# Minibinder designs against a DUF488 family protein

The target was a DUF488 family protein from Bacillota, or possibly one domain of it. Its site comprised a loop bearing leucine, tryptophan and arginine, a helix with charged residues and a histidine, and another arginine-bearing loop.

Target sequence: MDLRIGRVYRDEPAPPGAYRVLVDRLWPRGIRKEDAPWDAWWKDLTPSDALRRWYHQDPEGRWDGFRRRYREELDALGDEVTAPALAACRRYGTVVLLTAARNPDRSHVPVLRQWLIERLGEAAGA

Starting minibinder, 88 residues: MSEKEELRKEVLELIKELRKEFGSSNPYIESILNIAEKIANSKFVSEKILEDILMVLRYLKEDPGNYFEILDQVLDIAEEFEKEKAKQ

Predicted complex (target, then binder):
């Protein structure tokens, strides 16, 4: 299973058959619904407004805390929220997590990616 | 008034409203509004850029707590604007 991170505005082709998902809270500017380069929008898997506000008060000092707290938020989500995302990951084999963030490696997306990998490994082991 | 000038007017009015409501409370919101205003006042701005600005300013009005994601999008708009301006 292959989970990739990509930027919405970059012109990199996805592998054939890949499932592309937007993992931002806000719809990216300049993209019309009919032109969206993704198959789904996992808005409910993004960090809460409260967590984002807390982090941005001191990003240099709160980066580690942000990652830990975001992981805790993901762990607390109910199956009704998480099950469709996990099912898509099992079905497609390759999933591309898309973000408009200017630096995806310094965003919430790597945390979400790792959480998905662990949840898919748990399901496979059970 | 042309569609472009109607969009520019709408963008500038929204900036004025947002600056009155939020502009002094957060330096990142102030930066968003200053960048947006500079672009909107340029004679080189396209309708597409004005539409993009309007969209992100409406996000700010709906929930100013999203200002970091909005700032990222505004900075991308500014880069796109500079590329379009350079071609003129």
């Amino acid at each position: 299973m292959d989970l990739r991170i990509g930027r919405v505005y970059r012109d990199e082709p996805a592998p054939p058959g890949a499932y592309r998902v937007l993992v931002d809270r806000l719809w990216p500017r300049g993209i019309r619904k009919e032109d969206a380069p993704w198959d789904a929008w996992w808005k409910d898997l993004t960090p809460s407004d409260a967590l984002r506000r807390w982090y941005h008060q001191d990003p240099e000092g709160r980066w580690d805390g942000f990652r830990r707290r975001y992981r805790e938020e993901l762990d607390a989500l109910g199956d009704e929220v998480t099950a469709p995302a996990l099912a898509a990951c099992r079905r497609y084999g390759t999933v591309v997590l898309l973000t408009a963030a200017r630096n995806p490696d310094r965003s919430h997306v790597p945390v979400l990616r790792q959480w998905l990998i662990e949840r898919l490994g748990e399901a496979a082991g059970a | 008034m042309s569609e472009k000038e109607e969009l520019r007017k709408e963008v500038l009015e929204l900036i004025k409203e947002l600056r009155k409501e939020f502009g002094s409370s957060n330096p990142y919101i102030e930066s968003i509004l200053n960048i947006a205003e500079k672009i909107a006042n340029s004679k080189f701005v396209s309708e597409k850029i004005l539409e993009d600005i309007l969209m992100v300013l409406r996000y700010l009005k709906e929930d100013p707590g999203n200002y970091f994601e909005i700032l990222d999008q505004v900075l991308d708009i500014a880069e796109e604007f500079e590329k379009e301006k350079a071609k003129q």

All structures and outcomes here were predicted by computation, and none was checked by experiment. A script chose the substitutions and applied each set to the parent sequence, meaning the best binder design up to that point.

## Binder helices 3 and 4 and the target's loops

The first design introduced p.Gln73Met, p.Asp76Gly and p.Glu80Asp in helix 4. The starting binder could not be placed reliably, so the old residues had no assignable contacts. Predicted affinity increased, and all three substitutions were kept. Met73 lay against target Leu26 and Arg29, Gly76 grazed target Arg29 and Arg102, and Asp80 formed a salt bridge with that same Arg29. Glycine may have let the helix approach while methionine supplied nonpolar surface, but their contributions could not be separated.

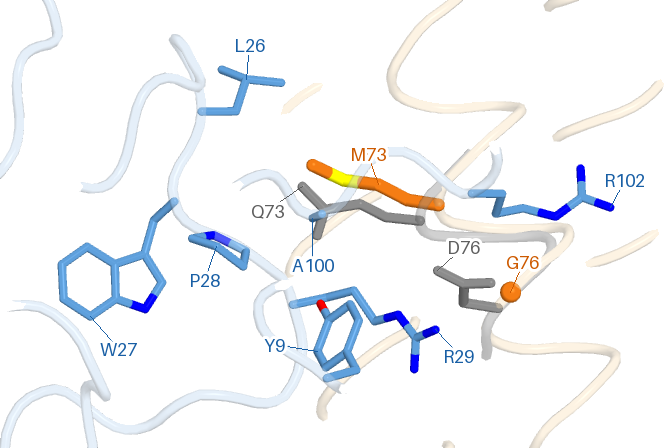
Binder p.Gln73Met and p.Asp76Gly near target Leu26, Arg29 and Arg102, with old side chains gray, new ones orange and target residues blue. Only one of the repeated predictions is pictured each time, with dashes for its possible hydrogen bonds; the text follows the consensus of the predictions, so the two can differ.

Next came p.Asp63Glu in a loop, with p.Phe68Leu and p.Glu79Ala in helix 4. Asp63 had paired with target Arg53 near the like-charged Asp49, Phe68 had rested on target His56 and Pro59, and Glu79 had paired with target Arg102. The combination was predicted to diminish binding greatly and was dropped. No dependable pose emerged, perhaps because alanine could not maintain the salt bridge and leucine offered less surface than phenylalanine.

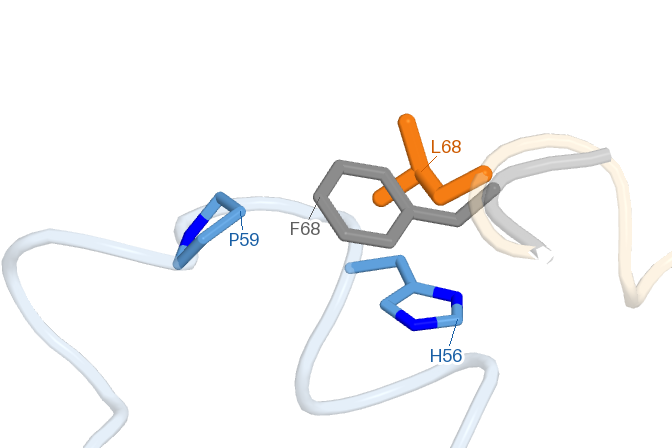
Binder p.Phe68Leu beside target His56 and Pro59.

Another design joined p.Lys48Arg in helix 3 to the reversions p.Gly76Asp and p.Asp80Glu. Lys48 had brushed target Gly30, while Gly76 and Asp80 had flanked target Arg29. This was expected to be a weaker binder, and the parent sequence stood. Its placement was uncertain despite Met73, suggesting that the methionine alone did not secure the interface.

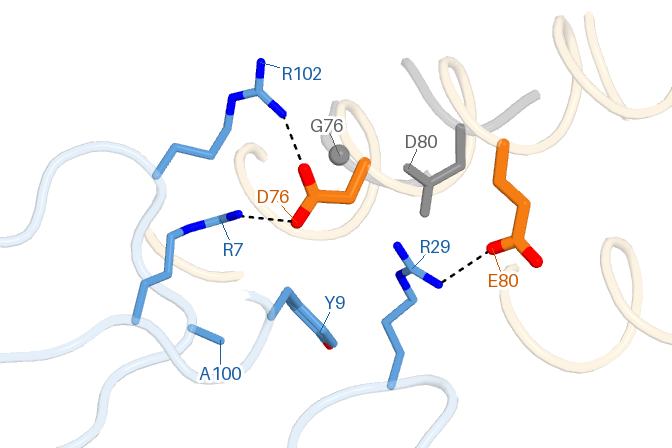
Binder p.Gly76Asp and p.Asp80Glu near target Tyr9, Arg29 and Arg102.

The substitutions p.Met55Ile and p.Tyr59Met in helix 3 came with p.Gly76Glu, at the glycine near target Arg29. Met55 had leaned on target Trp27 and Arg29, and Tyr59 had covered target Leu26 while hydrogen bonding to the Trp27 backbone. Predicted affinity decreased sharply, and the design was discarded without a credible pose. Methionine lacks tyrosine's hydroxyl, and glutamate may have crowded the target loop.

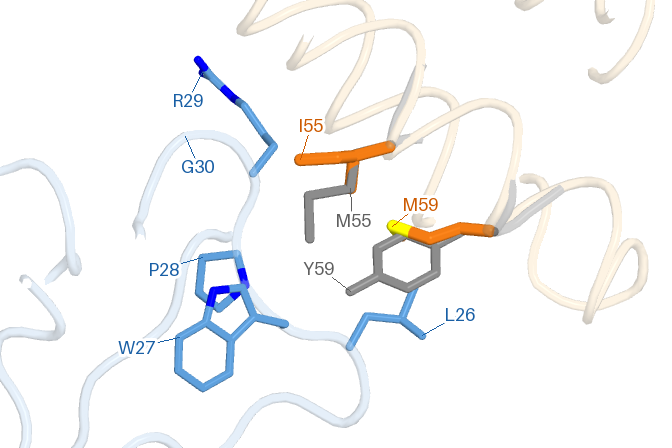
Binder p.Met55Ile and p.Tyr59Met along the target loop from Leu26 to Gly30.

With p.Met55Gln and p.Phe68Met, the changes fell on the methionine against target Trp27 and Arg29 and the ring against target His56 and Pro59. The pair was predicted to boost binding and entered the parent sequence. Gln55 still met target Arg29 and added a hydrogen bond to the Gly30 backbone, while Met68 touched target His56. An amide plausibly suited the loop's exposed backbone, although either substitution could have supplied the gain.

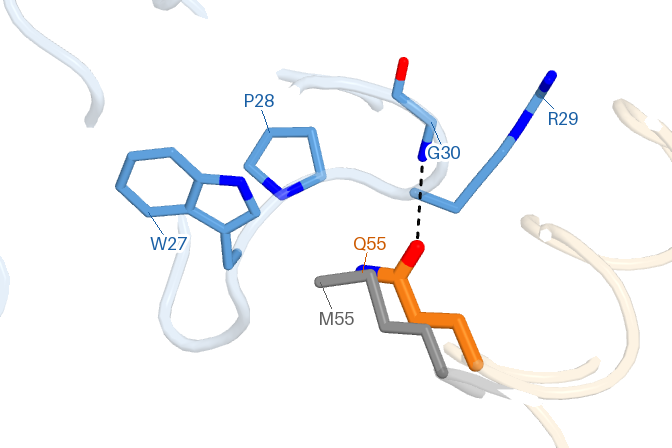
Binder p.Met55Gln with target Trp27, Arg29 and Gly30.

The following design carried p.Tyr59Trp and p.Glu79Thr, altering the partner of target Leu26 and Trp27 and the salt bridge to target Arg102. A much weaker binder was expected, so neither was kept. The complex could not be modelled with confidence. Tryptophan probably could not reproduce tyrosine's hydrogen bond geometry, and threonine offered arginine no charge.

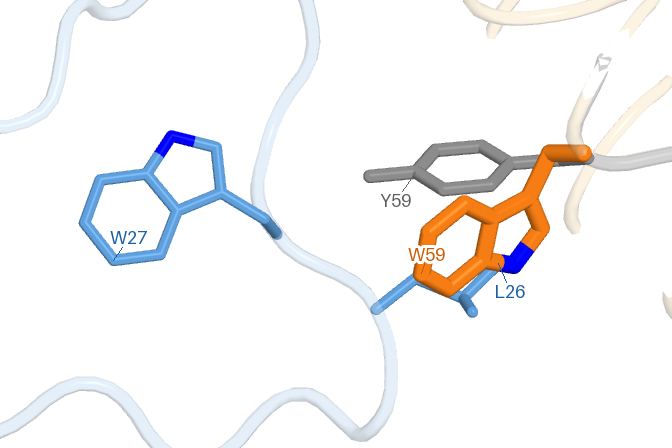
Binder p.Tyr59Trp beside target Leu26 and Trp27.

In helix 4, p.Met73Trp and p.Leu75Asp replaced the methionine against target Leu26 and Arg29 and the leucine against target Arg102. Predicted affinity fell steeply, and both were rejected. No reliable arrangement was found. The indole may have been too bulky, and aspartate, despite its complementary charge, may have been a poor exchange for nonpolar contact along the arginine.

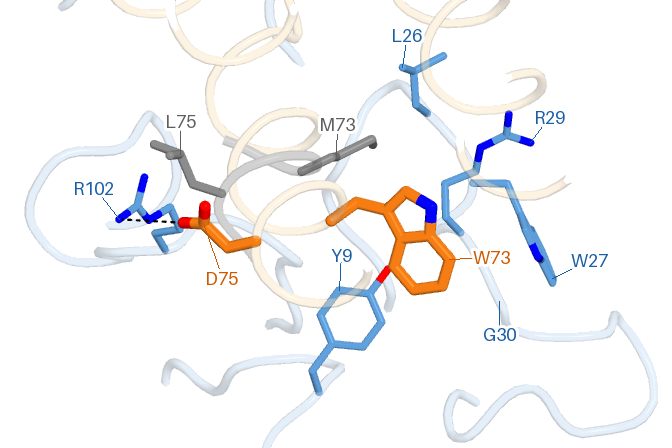
Binder p.Met73Trp and p.Leu75Asp near target Leu26, Arg29 and Arg102.

## Around target Gly30, His56 and Arg102

Before p.Lys48Asn and p.Tyr67Asn, Lys48 had sat near the like-charged target Arg29, and Tyr67 in helix 4 had lain against target His56 and hydrogen bonded to its backbone. The pair was predicted to diminish binding severely and was set aside. Asn48 made no lasting contact, and Asn67 only skimmed the histidine. Losing tyrosine's reach likely outweighed any relief of repulsion.

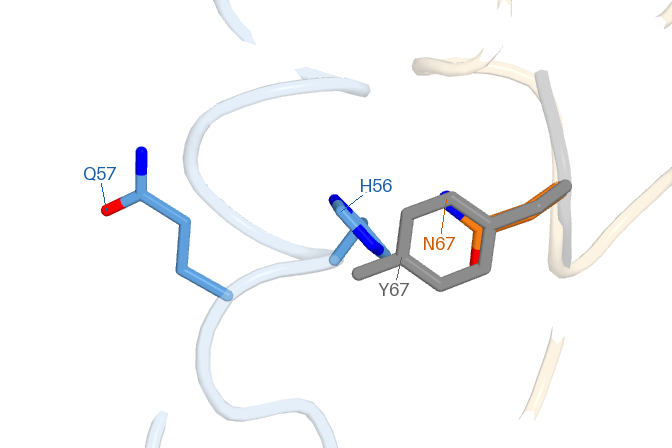
Binder p.Tyr67Asn with target His56 and Gln57.

A design with p.Lys48Leu and p.Leu75Trp changed the same lysine near target Arg29 and the leucine on target Arg102. It was expected to bind far more weakly, leaving the parent sequence in place. Without a trustworthy pose, contacts could not explain the loss, though crowding by tryptophan was possible.

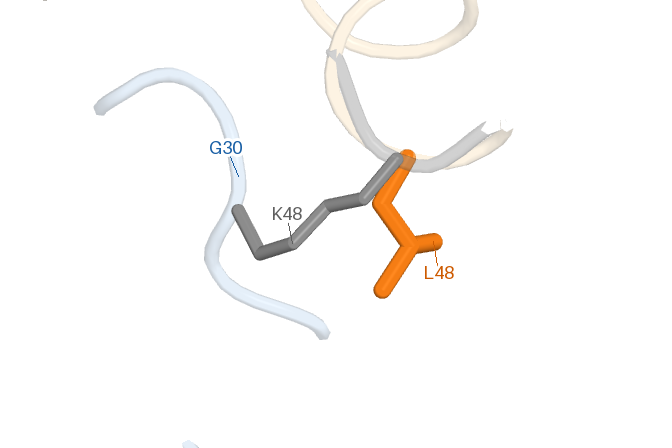
Binder p.Lys48Leu near target Gly30.

The set p.Asp63Tyr, p.Gly76Arg and p.Glu79Pro replaced the acids paired with target Arg53 and Arg102, plus the glycine whose backbone by then hydrogen bonded to target Arg29. A large decrease in predicted affinity ruled it out. The binder adopted a different pose, with Tyr63 on target Gly30, Ile31 and Arg32, and neither Arg76 nor Pro79 steadily engaged. Proline may have distorted helix 4, and the new arginine may have been repelled by the target's own.

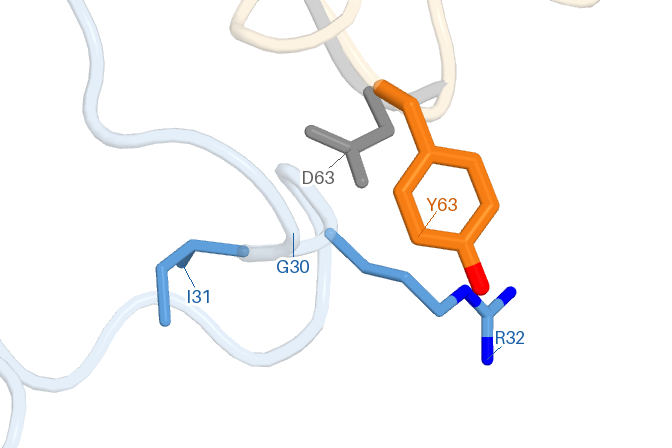
Binder p.Asp63Tyr with target Gly30, Ile31 and Arg32.

Both p.Leu75Phe and p.Glu79Phe altered neighbours of target Arg102, one a nonpolar contact and the other a charged partner. They were predicted to diminish binding greatly and were not retained. The binder's position became uncertain, suggesting that aromatic rings could not replace that mix of aliphatic surface and negative charge.

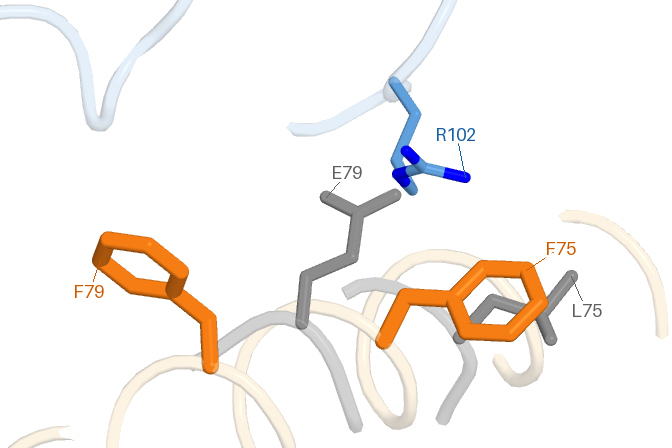
Binder p.Leu75Phe and p.Glu79Phe around target Arg102.

Helix 4 then received p.Met68Leu, p.Asp72Trp and p.Gly76Tyr. Met68 had touched target His56, Gly76 had bonded to target Arg29, and Asp72 had held target Arg102 through packing, a salt bridge and a hydrogen bond to its backbone. Predicted affinity decreased markedly, and the set was dropped. There was no convincing pose, plausibly because the large rings obstructed close approach and the aspartate's polar bonds were gone.

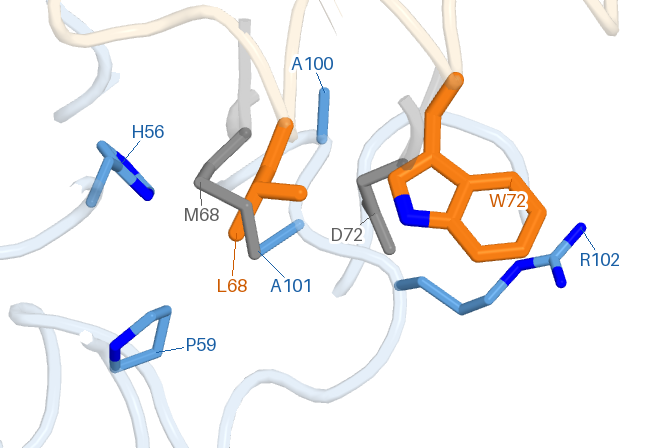
Binder p.Asp72Trp and p.Met68Leu near target His56, Pro59 and Arg102.

## The binder's connecting loop and its flanking helices

In the design with p.Glu69Ile and p.Leu75Ile, the outgoing helix 4 residues had made a salt bridge to target Arg52 and nonpolar contact with target Arg102, respectively. It was expected to be a far weaker binder and was not adopted. Ile69 lay against target Arg52 and His56, Ile75 still met target Arg102, and binder Asp63 came near target Asp49. The lost charge pair and that added repulsion may have been responsible.

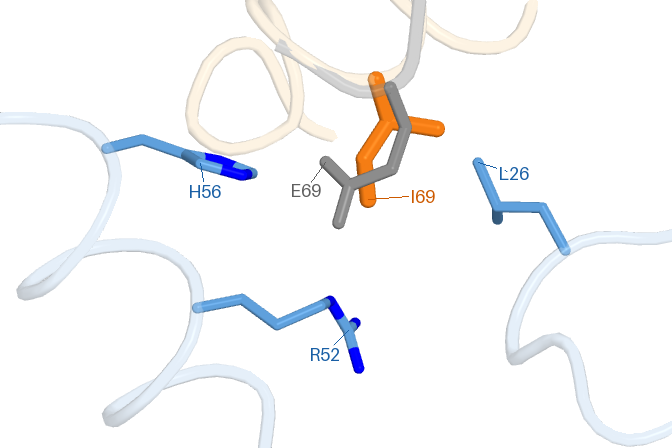
Binder p.Glu69Ile with target Leu26, Arg52 and His56.

The substitution p.Tyr59Asp, at the partner of target Leu26 and Trp27, accompanied p.Gly65Ala, at a loop residue in faint contact with target Arg53 and His56. Predicted affinity dropped heavily, and neither was carried forward. Ala65 settled against target Arg53, but Asp59 had no stable partner and binder Gly76 lost its hydrogen bond to target Arg29. Removing the tyrosine seemed the likelier cause.

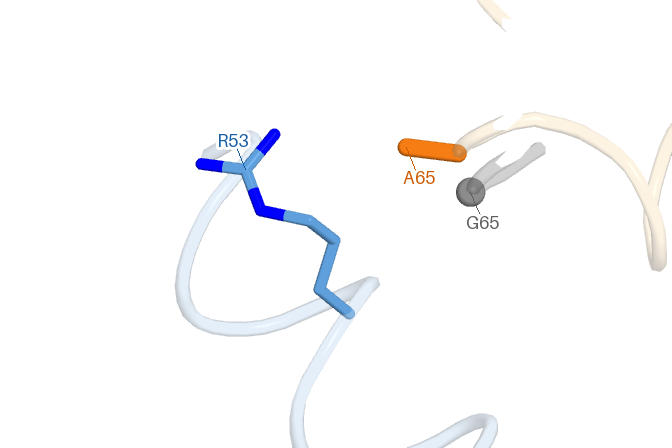
Binder p.Gly65Ala beside target Arg53.

Next, p.Tyr59Glu changed that tyrosine again, alongside p.Ile77Val at a helix 4 residue resting on target Arg29. These were predicted to diminish binding strongly, so the parent sequence remained. Glu59 scarcely reached target Leu26. At target Arg29, binder Val77 kept its contact and Met73 gained a backbone hydrogen bond, but binder Asp52 lost its packing. The missing aromatic ring and hydroxyl again offered a plausible explanation.

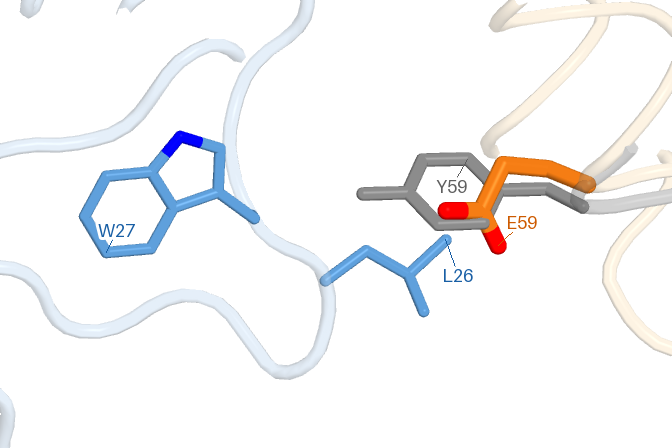
Binder p.Tyr59Glu near target Leu26 and Trp27.

Another design combined p.Pro27Lys in helix 2 with p.Gly65Leu. Pro27 had no persistent target contact, and Gly65 had only brushed target Arg53 and His56. Predicted affinity increased, and this became the parent sequence. Lys27 stayed unengaged, whereas Leu65 nestled against target Asp49 and Arg53 and hydrogen bonded through its backbone to target His56. Binder Asp63 lost its salt bridge to target Arg53. Leucine's coverage of the target helix probably compensated, although an indirect effect of Lys27 was not excluded.

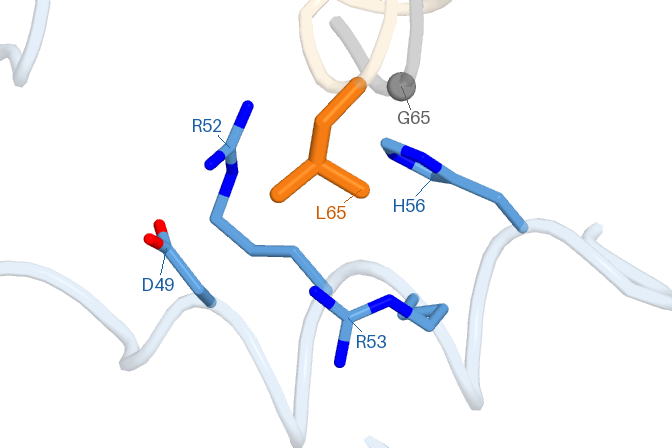
Binder p.Gly65Leu among target Asp49, Arg52, Arg53 and His56.

The helix 4 pair p.Met68Tyr and p.Lys87Ala replaced a methionine then touching target His56 and Pro59 and a lysine with no regular partner. A weaker binder was expected, and the pair was left out. Tyr68 kept those contacts and reached target Tyr55, Ala87 remained uninvolved, and binder Leu65 lost contact with target Asp49. The bulkier residue may have shifted the neighbouring binder loop.

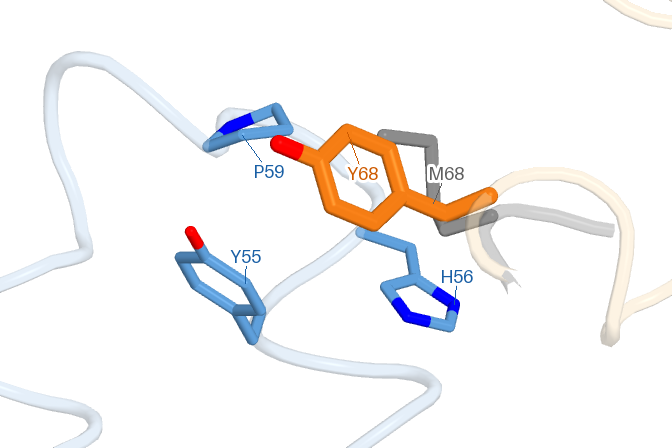
Binder p.Met68Tyr with target Tyr55, His56 and Pro59.

## The whole interface

The best design carried p.Pro27Lys, p.Met55Gln, p.Gly65Leu, p.Phe68Met, p.Gln73Met, p.Asp76Gly and p.Glu80Asp. It had a confidently modelled interface and was expected to be a far stronger binder than the starting design.

Final sequence: MSEKEELRKEVLELIKELRKEFGSSNKYIESILNIAEKIANSKFVSEKILEDILQVLRYLKEDPLNYMEILDMVLGIAEDFEKEKAKQ

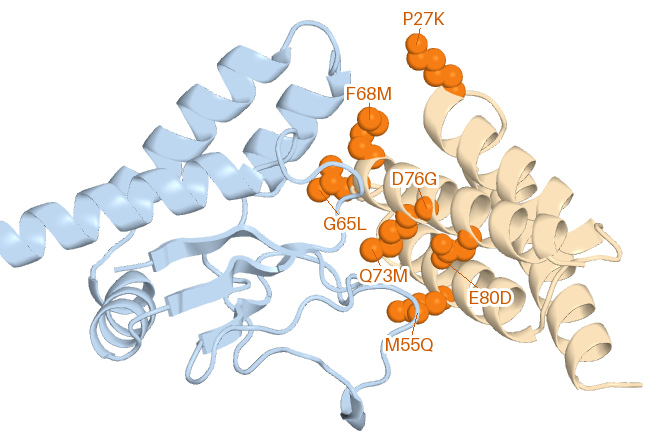
The final complex, with the target pale blue, the binder pale orange and side chains that differ from the start as orange spheres.

The predictions favored meeting the target's arginines with both acids and nonpolar surface. Target Arg29 was surrounded by binder Asp52 and Asp80 for charge, Val56, Met73 and Ile77 for packing, and the Gly76 backbone. Target Arg102 took binder Asp72, Leu75 and Glu79, and target Arg52 took binder Asn66 and Glu69. Binder Gln55, Tyr59 and Tyr67 supplied hydrogen bonds to the target backbone, while aliphatic Leu65 and flexible Met68 covered the target helix.

Because substitutions always came in groups, preferences at single positions remained inferences. On that basis, the predictions favored keeping binder tyrosines at 59 and 67, acids at 69, 72 and 79, leucine at 75 and glycine at 76. They argued against tryptophan at 73, leucine or tyrosine at 68, and charged or bulky side chains at 76.